The target is a secretion system C-terminal sorting domain-containing protein from a Cryomorphaceae bacterium.

Target sequence: MKADSLGCVVPRCQYVSLPEPEPKTSINLYPNPTHGSFYLQGLQGKTLSLRVYDASGQEVLYQESISEGEAIQLNEQPSGLYMLQLLERGEVLFRKKIVKH

Starting nanobody, numbered sequentially along the chain: QVQLVESGGGLVQPGGSLRLSCAASGFTFSDYNMAWFRQAPGKEREGVSWLFVYWELITYVDSVKDRFTISRHNANNTVYLQMNMLKPEDTAIYYCAAASEDRMGRNLDAYDYWGQGTQVTVSS

Modelled complex:
């Protein structure tokens, strides 16, 4: 069996290199595009921190702990592309590009 | 051990061009963010150009936008900085830096690995 598209030798790479997302695609971000407010769904009771970066790579938002259904605000930020990371104890679990109008 | 080695610096007249290279070894190049920093005499080291691999984002400090271009060549683990329309204020030691792809940030403290630098002097 050839290595997958990431150069990993299955199955060890998939099992060891990344935490398996279980359940699959449990976290959703909406709306995207947003006019300023967005929400996260599917946190499943996890305690997660949030970081958001602008298109230049500058951090524009940090929250140490987020709640399911909490409104997250980019209203003070210019329209454009943003990059979101969700972390659990420093480990990145979810990443998403956000378009703000 | 991760190693970064810069080359391509030198003396050039205002308006000229240089191409810097940063050869990387000791890691899987495609998993690392790469950046160029510079330090002019008497000044603090400042960011110049950043390449964030996961997000596929390239960005520049405003003073070099439209004049400098960062690129990478994964087959030879090399990052380049093409510097055009050079000005005396671009005179500095230029450093290559690297960080794990999940480390976002433009500041010095976001970068774990550094080269020893290459001197660029823009003078008539």
């Amino acid at each position: 069996m050839k290595a997958d598209s990431l150069g990993c030798v299955v199955p060890r790479c998939q099992y060891v290199s990344l935490p398996e997302p279980e359940p699959k695609t449990s976290i959703n971000l909406y709306p995207n595009p947003t006019h300023g407010s967005f929400y996260l769904q599917g946190l499943q009771g996890k305690t997660l921190s949030l970081r958001v970066y602008d298109a230049s790579g500058q951090e524009v938002l940090y929250q140490e702990s987020i709640s399911e259904g909490e409104a997250i605000q980019l209203n003070e930020q210019p329209s454009g592309l943003y990059m979101l990371q969700l972390l659990e104890r420093g480990e990145v679990l979810f990443r998403k590009k956000i378009v703000k109008h | 051990q991760v190693q970064l080695v810069e080359s391509g610096g030198g003396l050039v007249q205002p308006g000229g061009s240089l191409r810097l290279s940063c050869a990387a070894s000791g890691f899987t190049f495609s998993d690392y963010n790469m950046a160029w920093f510079r330090q002019a005499p008497g000044k603090e080291r400042e960011g110049v150009s950043w390449l964030f691999v996961y997000w596929e984002l390239i960005t520049y400090v405003d003073s070099v936008k439209d004049r400098f271009t960062i690129s990478r060549h994964n087959a030879n683990n090399t990052v380049y900085l093409q510097m055009n329309m050079l000005k005396p204020e671009d005179t500095a030691i230029y450093y290559c830096a690297a960080a794990s792809e999940d480390r976002m940030g433009r500041n010095l403290d976001a970068y774990d690995y550094w080269g020893q630098g290459t001197q660029v002097t823009v003078s008539s």

All structures and binding effects described here were computed, not measured.

## Mutant 1: positions 57, 102, 104 and 106

The nanobody ranked far worse with aspartate in place of Leu57, histidine in place of Asp102, alanine in place of Met104 and leucine in place of Arg106. Originally, Leu57 lay against target Ala55 and Met83, Asp102 against target Val92 and Met104 against target Tyr53, while Arg106 hydrogen-bonded to target Ser56. No reliable binding pose emerged, possibly because nonpolar packing and hydrogen bonding were disturbed together.

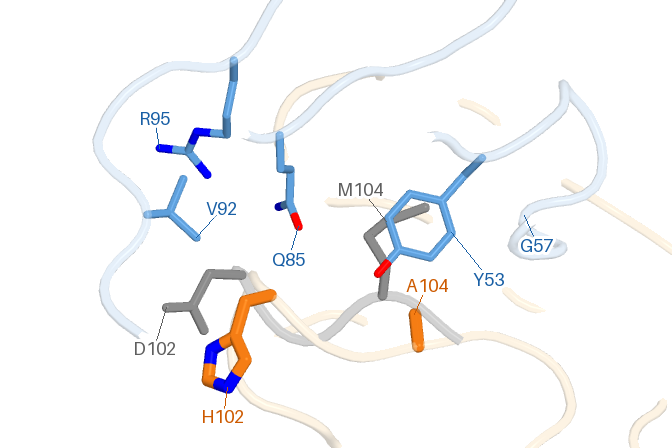
Histidine in place of Asp102 and alanine in place of Met104, overlaid on the earlier pose, with old side chains gray, new ones orange and target residues, including Tyr53 and Val92, blue. The close-ups each come from a single predicted structure, whose polar contacts are dashed; the description keeps to bonds found in a majority of the models.

## Mutant 2: positions 54 and 57

With phenylalanine in place of Tyr54 and proline in place of Leu57, predicted affinity fell sharply. Tyr54 had rested on target Arg95, but the mutant could not be placed with confidence. Phenylalanine only removes a hydroxyl, whereas proline restricts the backbone and may have distorted CDR2, though neither was tested alone.

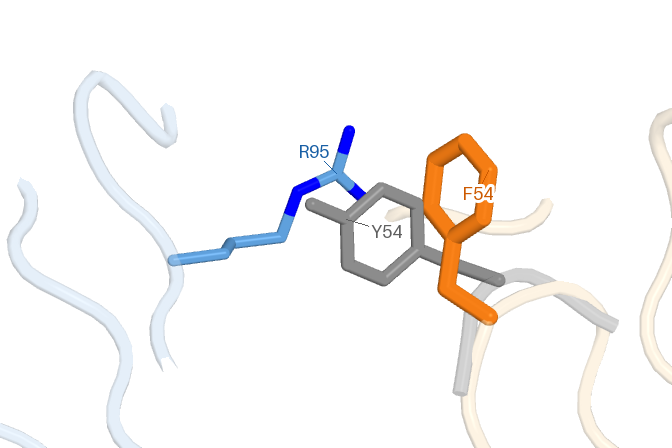
Phenylalanine in place of Tyr54, overlaid on the earlier pose beside target Arg95.

## Mutant 3: positions 100, 101, 102 and 107

Aspartate in place of each of Ser100, Glu101 and Asn107, plus serine in place of Asp102, ranked better and became the baseline. Glu101 had only grazed target Arg95, whereas Asp101 formed a salt bridge with it. Ser102 kept the contact with target Val92 and added a backbone hydrogen bond to target Gln85. Positions 100 and 107 made no lasting contact before or after.

As the pose shifted, binder Trp55 traded its backbone hydrogen bond to target Lys97 for packing and a hydrogen bond with target Gln85, and the backbone of binder Met104 bonded to target Tyr53. Rearranging CDR3's acidic groups plausibly suited the positive arginine, but the credit belongs to the swaps as a set.

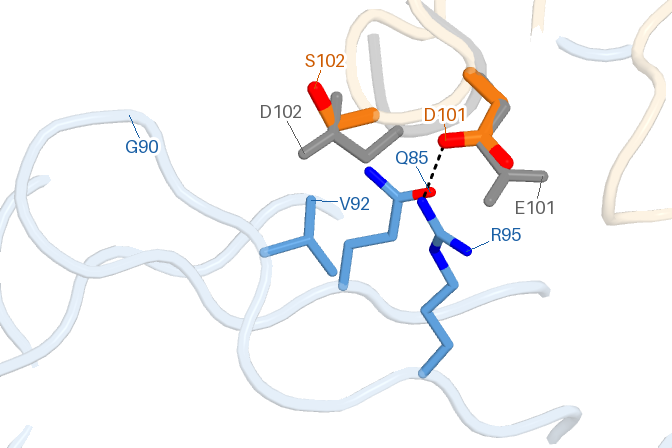
Serine in place of Asp102 and aspartate in place of Glu101, near target Gln85, Val92 and Arg95.

## Mutant 4: positions 51, 52, 54 and 106

Serine in place of Leu51, methionine in place of Phe52 and tryptophan in place of both Tyr54 and Arg106 ranked far below the new baseline. Arg106 had hydrogen-bonded to target Ser56 and lain along target Gly57 and Gln58. A rigid indole may follow that loop less easily than flexible arginine, but the pose was too uncertain to tell.

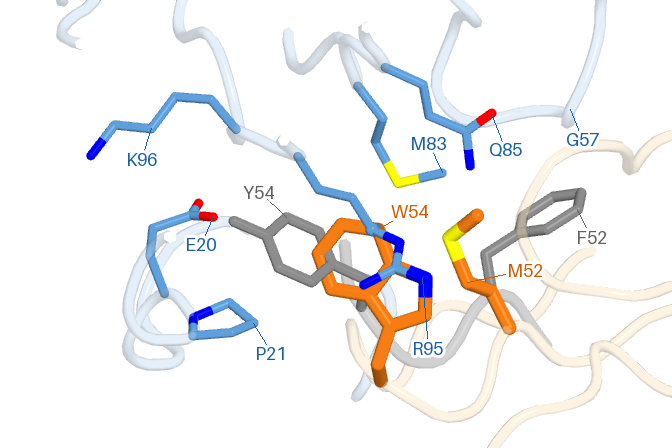
Tryptophan in place of Tyr54 and methionine in place of Phe52, with target residues including Gly57, Met83 and Arg95.

## Mutant 5: positions 51 and 102

Serine in place of Leu51 and glutamate in place of Ser102 sent predicted affinity steeply down. No dependable pose remained. Leu51 had no stable target contact, so it may have supported the nanobody's own structure, while glutamate may have crowded Ser102's spot beside target Gln85 and Val92.

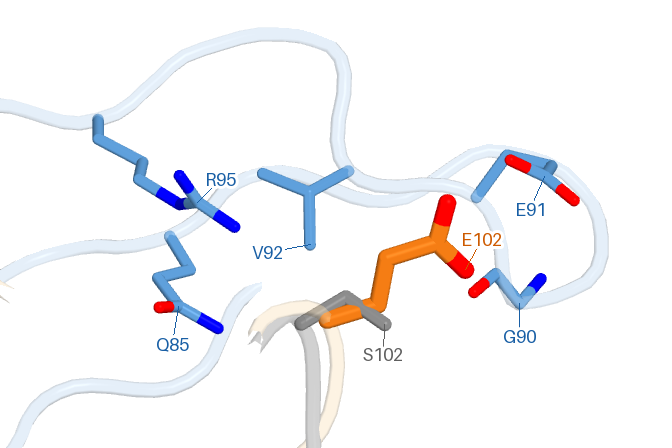
Glutamate in place of Ser102, overlaid on the earlier pose near target Gln85, Glu91 and Val92.

## Mutant 6: positions 55 and 101

This mutant had tyrosine in place of Trp55 and glycine in place of Asp101, and it ranked far worse. Trp55 had spanned the target strands at Met83 to Gln85 and Arg95 to Lys97. The new pose was unresolved, but tyrosine would probably cover less of that surface, and glycine cannot form the salt bridge.

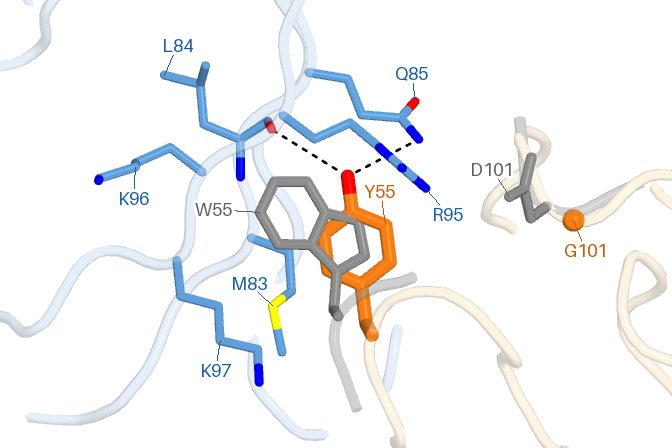
Tyrosine in place of Trp55 and glycine in place of Asp101, with target Met83 to Gln85 and Arg95 to Lys97.

## Mutant 7: positions 52 and 56

Leucine in place of Phe52 with valine in place of Glu56 caused a large fall in predicted affinity. Phe52 had merely brushed target Gly57, and Glu56 had no consistent partner, so the contacts do not explain why a convincing pose disappeared.

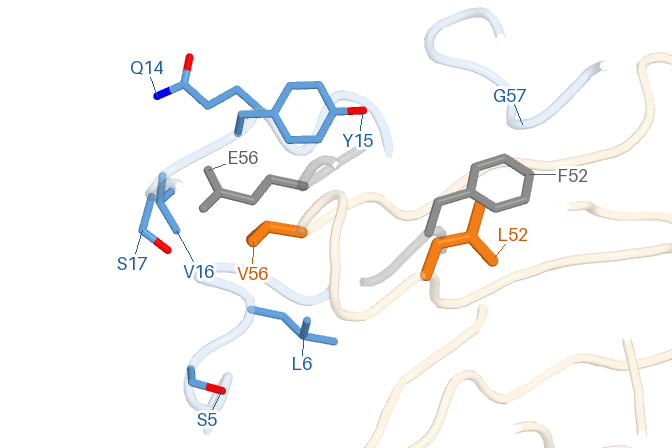
Valine in place of Glu56 and leucine in place of Phe52, with target residues including Tyr15 and Gly57.

## Mutant 8: positions 55 and 59

With glycine in place of Trp55 and serine in place of Thr59, the design ranked far worse. Glycine removed the broad ring covering the target strands, a likely reason that no clear pose formed. Serine kept a hydroxyl for bonding to target Ser56 but lacked threonine's methyl group, which may also have mattered.

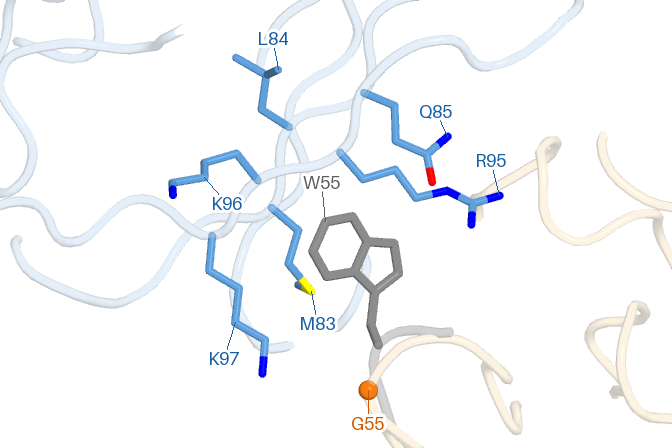
Glycine in place of Trp55, overlaid on the earlier pose near target Met83, Gln85 and Lys97.

## Mutant 9: positions 51 and 59

Glutamine in place of both Leu51 and Thr59 lowered predicted affinity greatly. Thr59 had sat against target Ser56 and hydrogen-bonded to its backbone. Glutamine may be too long for that fit, although the pose was unreliable and losing nonpolar Leu51 could equally be responsible.

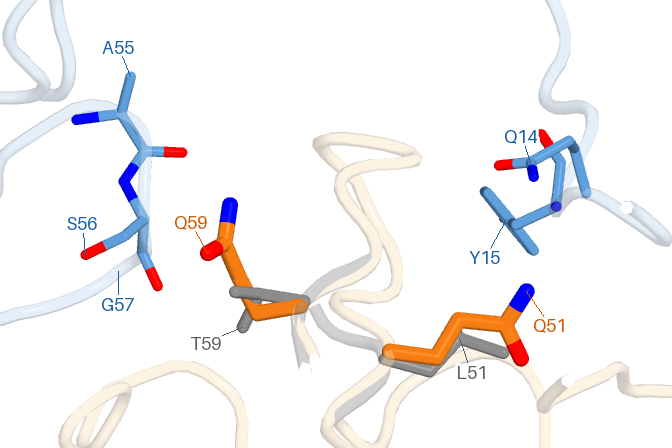
Glutamine in place of Thr59 and Leu51, overlaid on the earlier pose with target Ala55, Ser56 and Gly57.

## Mutant 10: positions 56 and 57

Lysine in place of Glu56 and tryptophan in place of Leu57 ranked worse. Binder position 56 still had no stable partner. Trp57 touched target Ala55 and hydrogen-bonded to its backbone, but lost leucine's contact with target Met83. In the shifted pose, binder Phe52 settled on target Gly57 while binder Trp55 left target Gln85, suggesting that the bulkier ring came at a cost nearby.

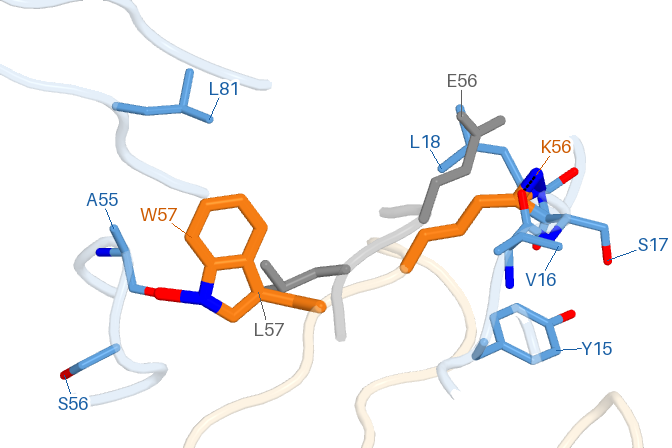
Tryptophan in place of Leu57 and lysine in place of Glu56, with target residues including Ala55, Ser56 and Leu81.

## Mutant 11: positions 59 and 101

Given leucine in place of Thr59 and glutamine in place of Asp101, the nanobody ranked far worse. Leucine has no hydroxyl to offer target Ser56, and glutamine has no charge to pair with target Arg95. Either loss could explain the lack of a trustworthy pose.

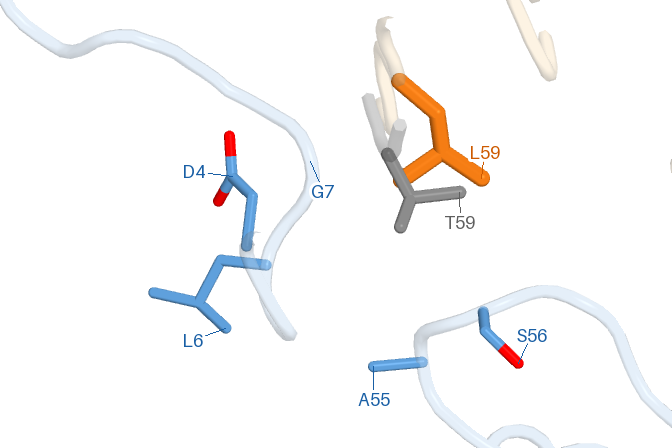
Leucine in place of Thr59, with target residues including Ala55 and Ser56.

## Mutant 12: positions 52 and 101

Tryptophan in place of Phe52 and glutamate in place of Asp101 left predicted affinity about unchanged, so mutant 3 remained the baseline. Trp52 reached target Ser56 and Gly57, and Glu101 kept the salt bridge. Binder Trp55 regained its backbone bond to target Lys97 but lost target Leu84 and Gln85 as the pose moved, so gains and losses may have cancelled.

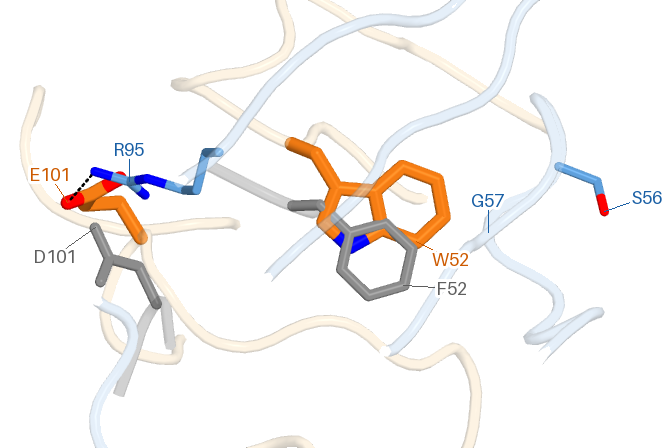
Glutamate in place of Asp101 and tryptophan in place of Phe52, with target Ser56, Gly57 and Arg95.

## Mutant 13: positions 99 and 101

With valine in place of Ala99 and glutamate in place of Asp101, predicted affinity rose, and both swaps entered the baseline. The salt bridge to target Arg95 persisted, and position 99 still made no steady contact. The pose shifted, costing binder Trp55 its contact with target Leu84, Met104 its bond to target Tyr53, and Arg106 its bond to the side chain of target Ser56. These contacts do not explain the gain; valine may have helped shape CDR3.

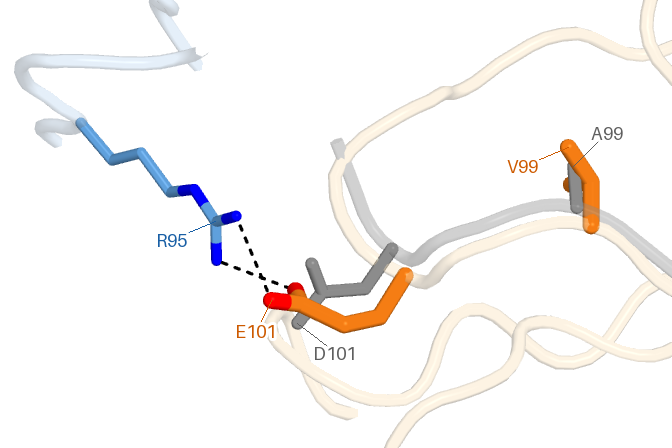
Glutamate in place of Asp101 and valine in place of Ala99, with target Arg95.

## Mutant 14: positions 57 and 106

Threonine in place of Leu57 and leucine in place of Arg106 ranked far below that baseline. No credible pose was found. Threonine offers less nonpolar surface to target Ala55 and Met83, and a leucine side chain cannot reproduce arginine's hydrogen bond to the target Ser56 backbone, so both may have contributed.

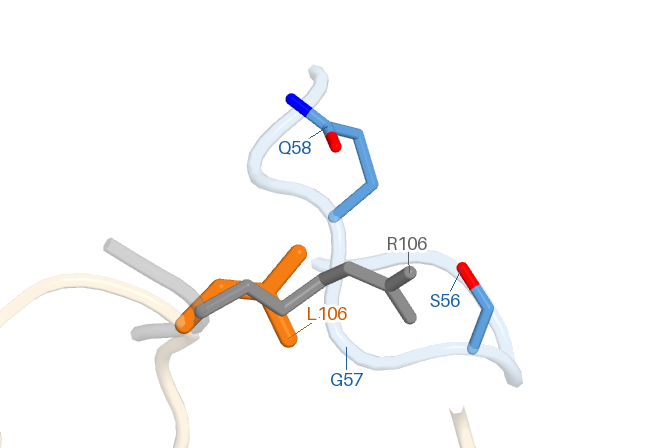
Leucine in place of Arg106, with target Ser56, Gly57 and Gln58.

## Mutant 15: positions 57 and 104

Methionine in place of Leu57 and asparagine in place of Met104 brought a steep fall in predicted affinity. Both positions kept their target partners, Ala55 and Met83 for the former and Tyr53 for the latter. However, the pose moved, separating binder Trp55 from target Gln85 and binder Arg106 from target Gln58. Restored hydrogen bonds to target Lys97 and Ser56 apparently did not compensate.

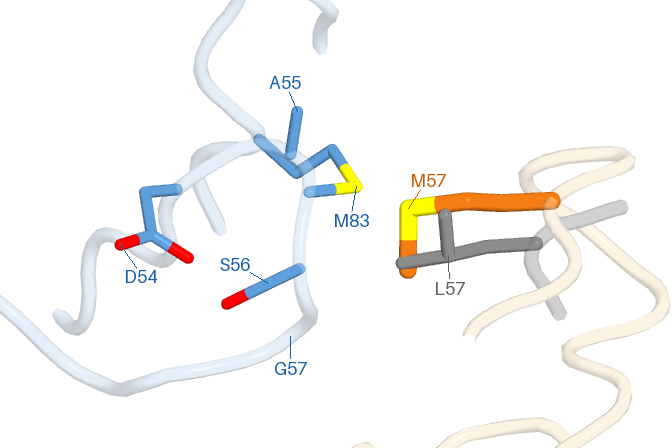
Methionine in place of Leu57, with target residues including Ala55 and Met83.

## Mutant 16: positions 101 and 110

Aspartate in place of Glu101 together with valine in place of Ala110 ranked better, and both were carried forward. Asp101 kept the salt bridge and added a backbone hydrogen bond to target Arg95. Binder Arg106 gained packing against target Ser56, while binder Ser102 lost target Val92. Val110, like alanine, had no persistent target contact, so any contribution was probably indirect.

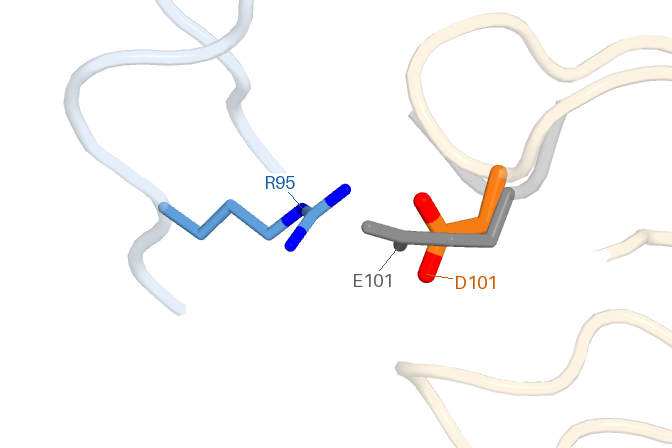
Aspartate in place of Glu101, beside target Arg95.

## Mutant 17: positions 57 and 101

With arginine in place of Leu57 and glutamate in place of Asp101, predicted affinity fell far below the baseline. Glu101 preserved the bonds to target Arg95, whereas Arg57 kept target Ala55 but lost Met83. Binder Tyr54 moved onto that methionine, and binder Trp55 left target Gln85 and Arg95 for Ala55. A charged side chain on this nonpolar patch seems the likelier cause.

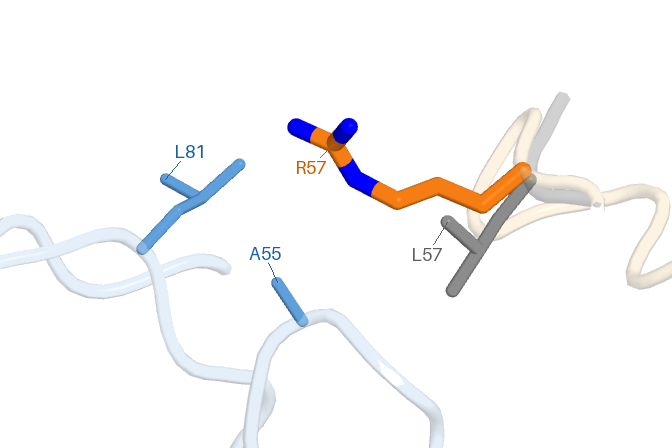
Arginine in place of Leu57, with target Ala55 and Leu81.

## What the predictions favor

Mutant 16 was the best design and ranked far better than the start. It carried Val99, Asp100, Asp101, Ser102, Asp107 and Val110, all in CDR3.

Final sequence: QVQLVESGGGLVQPGGSLRLSCAASGFTFSDYNMAWFRQAPGKEREGVSWLFVYWELITYVDSVKDRFTISRHNANNTVYLQMNMLKPEDTAIYYCAAVDDSRMGRDLDVYDYWGQGTQVTVSS

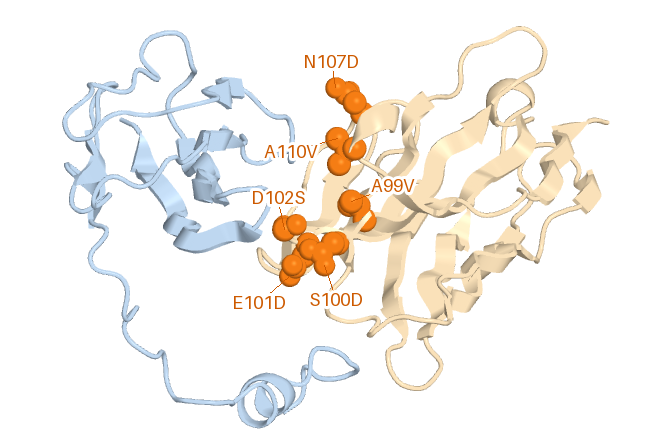
The final complex, with the target pale blue, the binder pale orange and side chains that differ from the start as orange spheres.

The final interface was modelled confidently. In CDR2, the predictions favor a broad aromatic, Trp55, across target Met83, Gln85 and Arg95 to Lys97, and nonpolar Leu57 against target Ala55 and Met83. Beside them, the rings of Phe52 and Tyr54 met target Gly57 and Arg95 respectively, and small, polar Thr59 bonded to the target Ser56 backbone.

In CDR3, they favor an acid at 101 for target Arg95, with either aspartate or glutamate making the salt bridge. Small Ser102 bonded to target Gln85 and Gly90, flexible, nonpolar Met104 covered target Tyr53 and Met83, and Arg106 supplied a long hydrogen-bond donor along target Ser56 to Gln58. Val99 and Val110 alone distinguished mutant 16 from mutant 3, so they helped as a pair, perhaps by shaping the loop.

The predictions argue against shrinking Trp55, neutralizing position 101, or replacing Leu51, Leu57, Thr59 or Arg106 in the binder. Every mutant that did so ranked worse, although each carried other swaps too.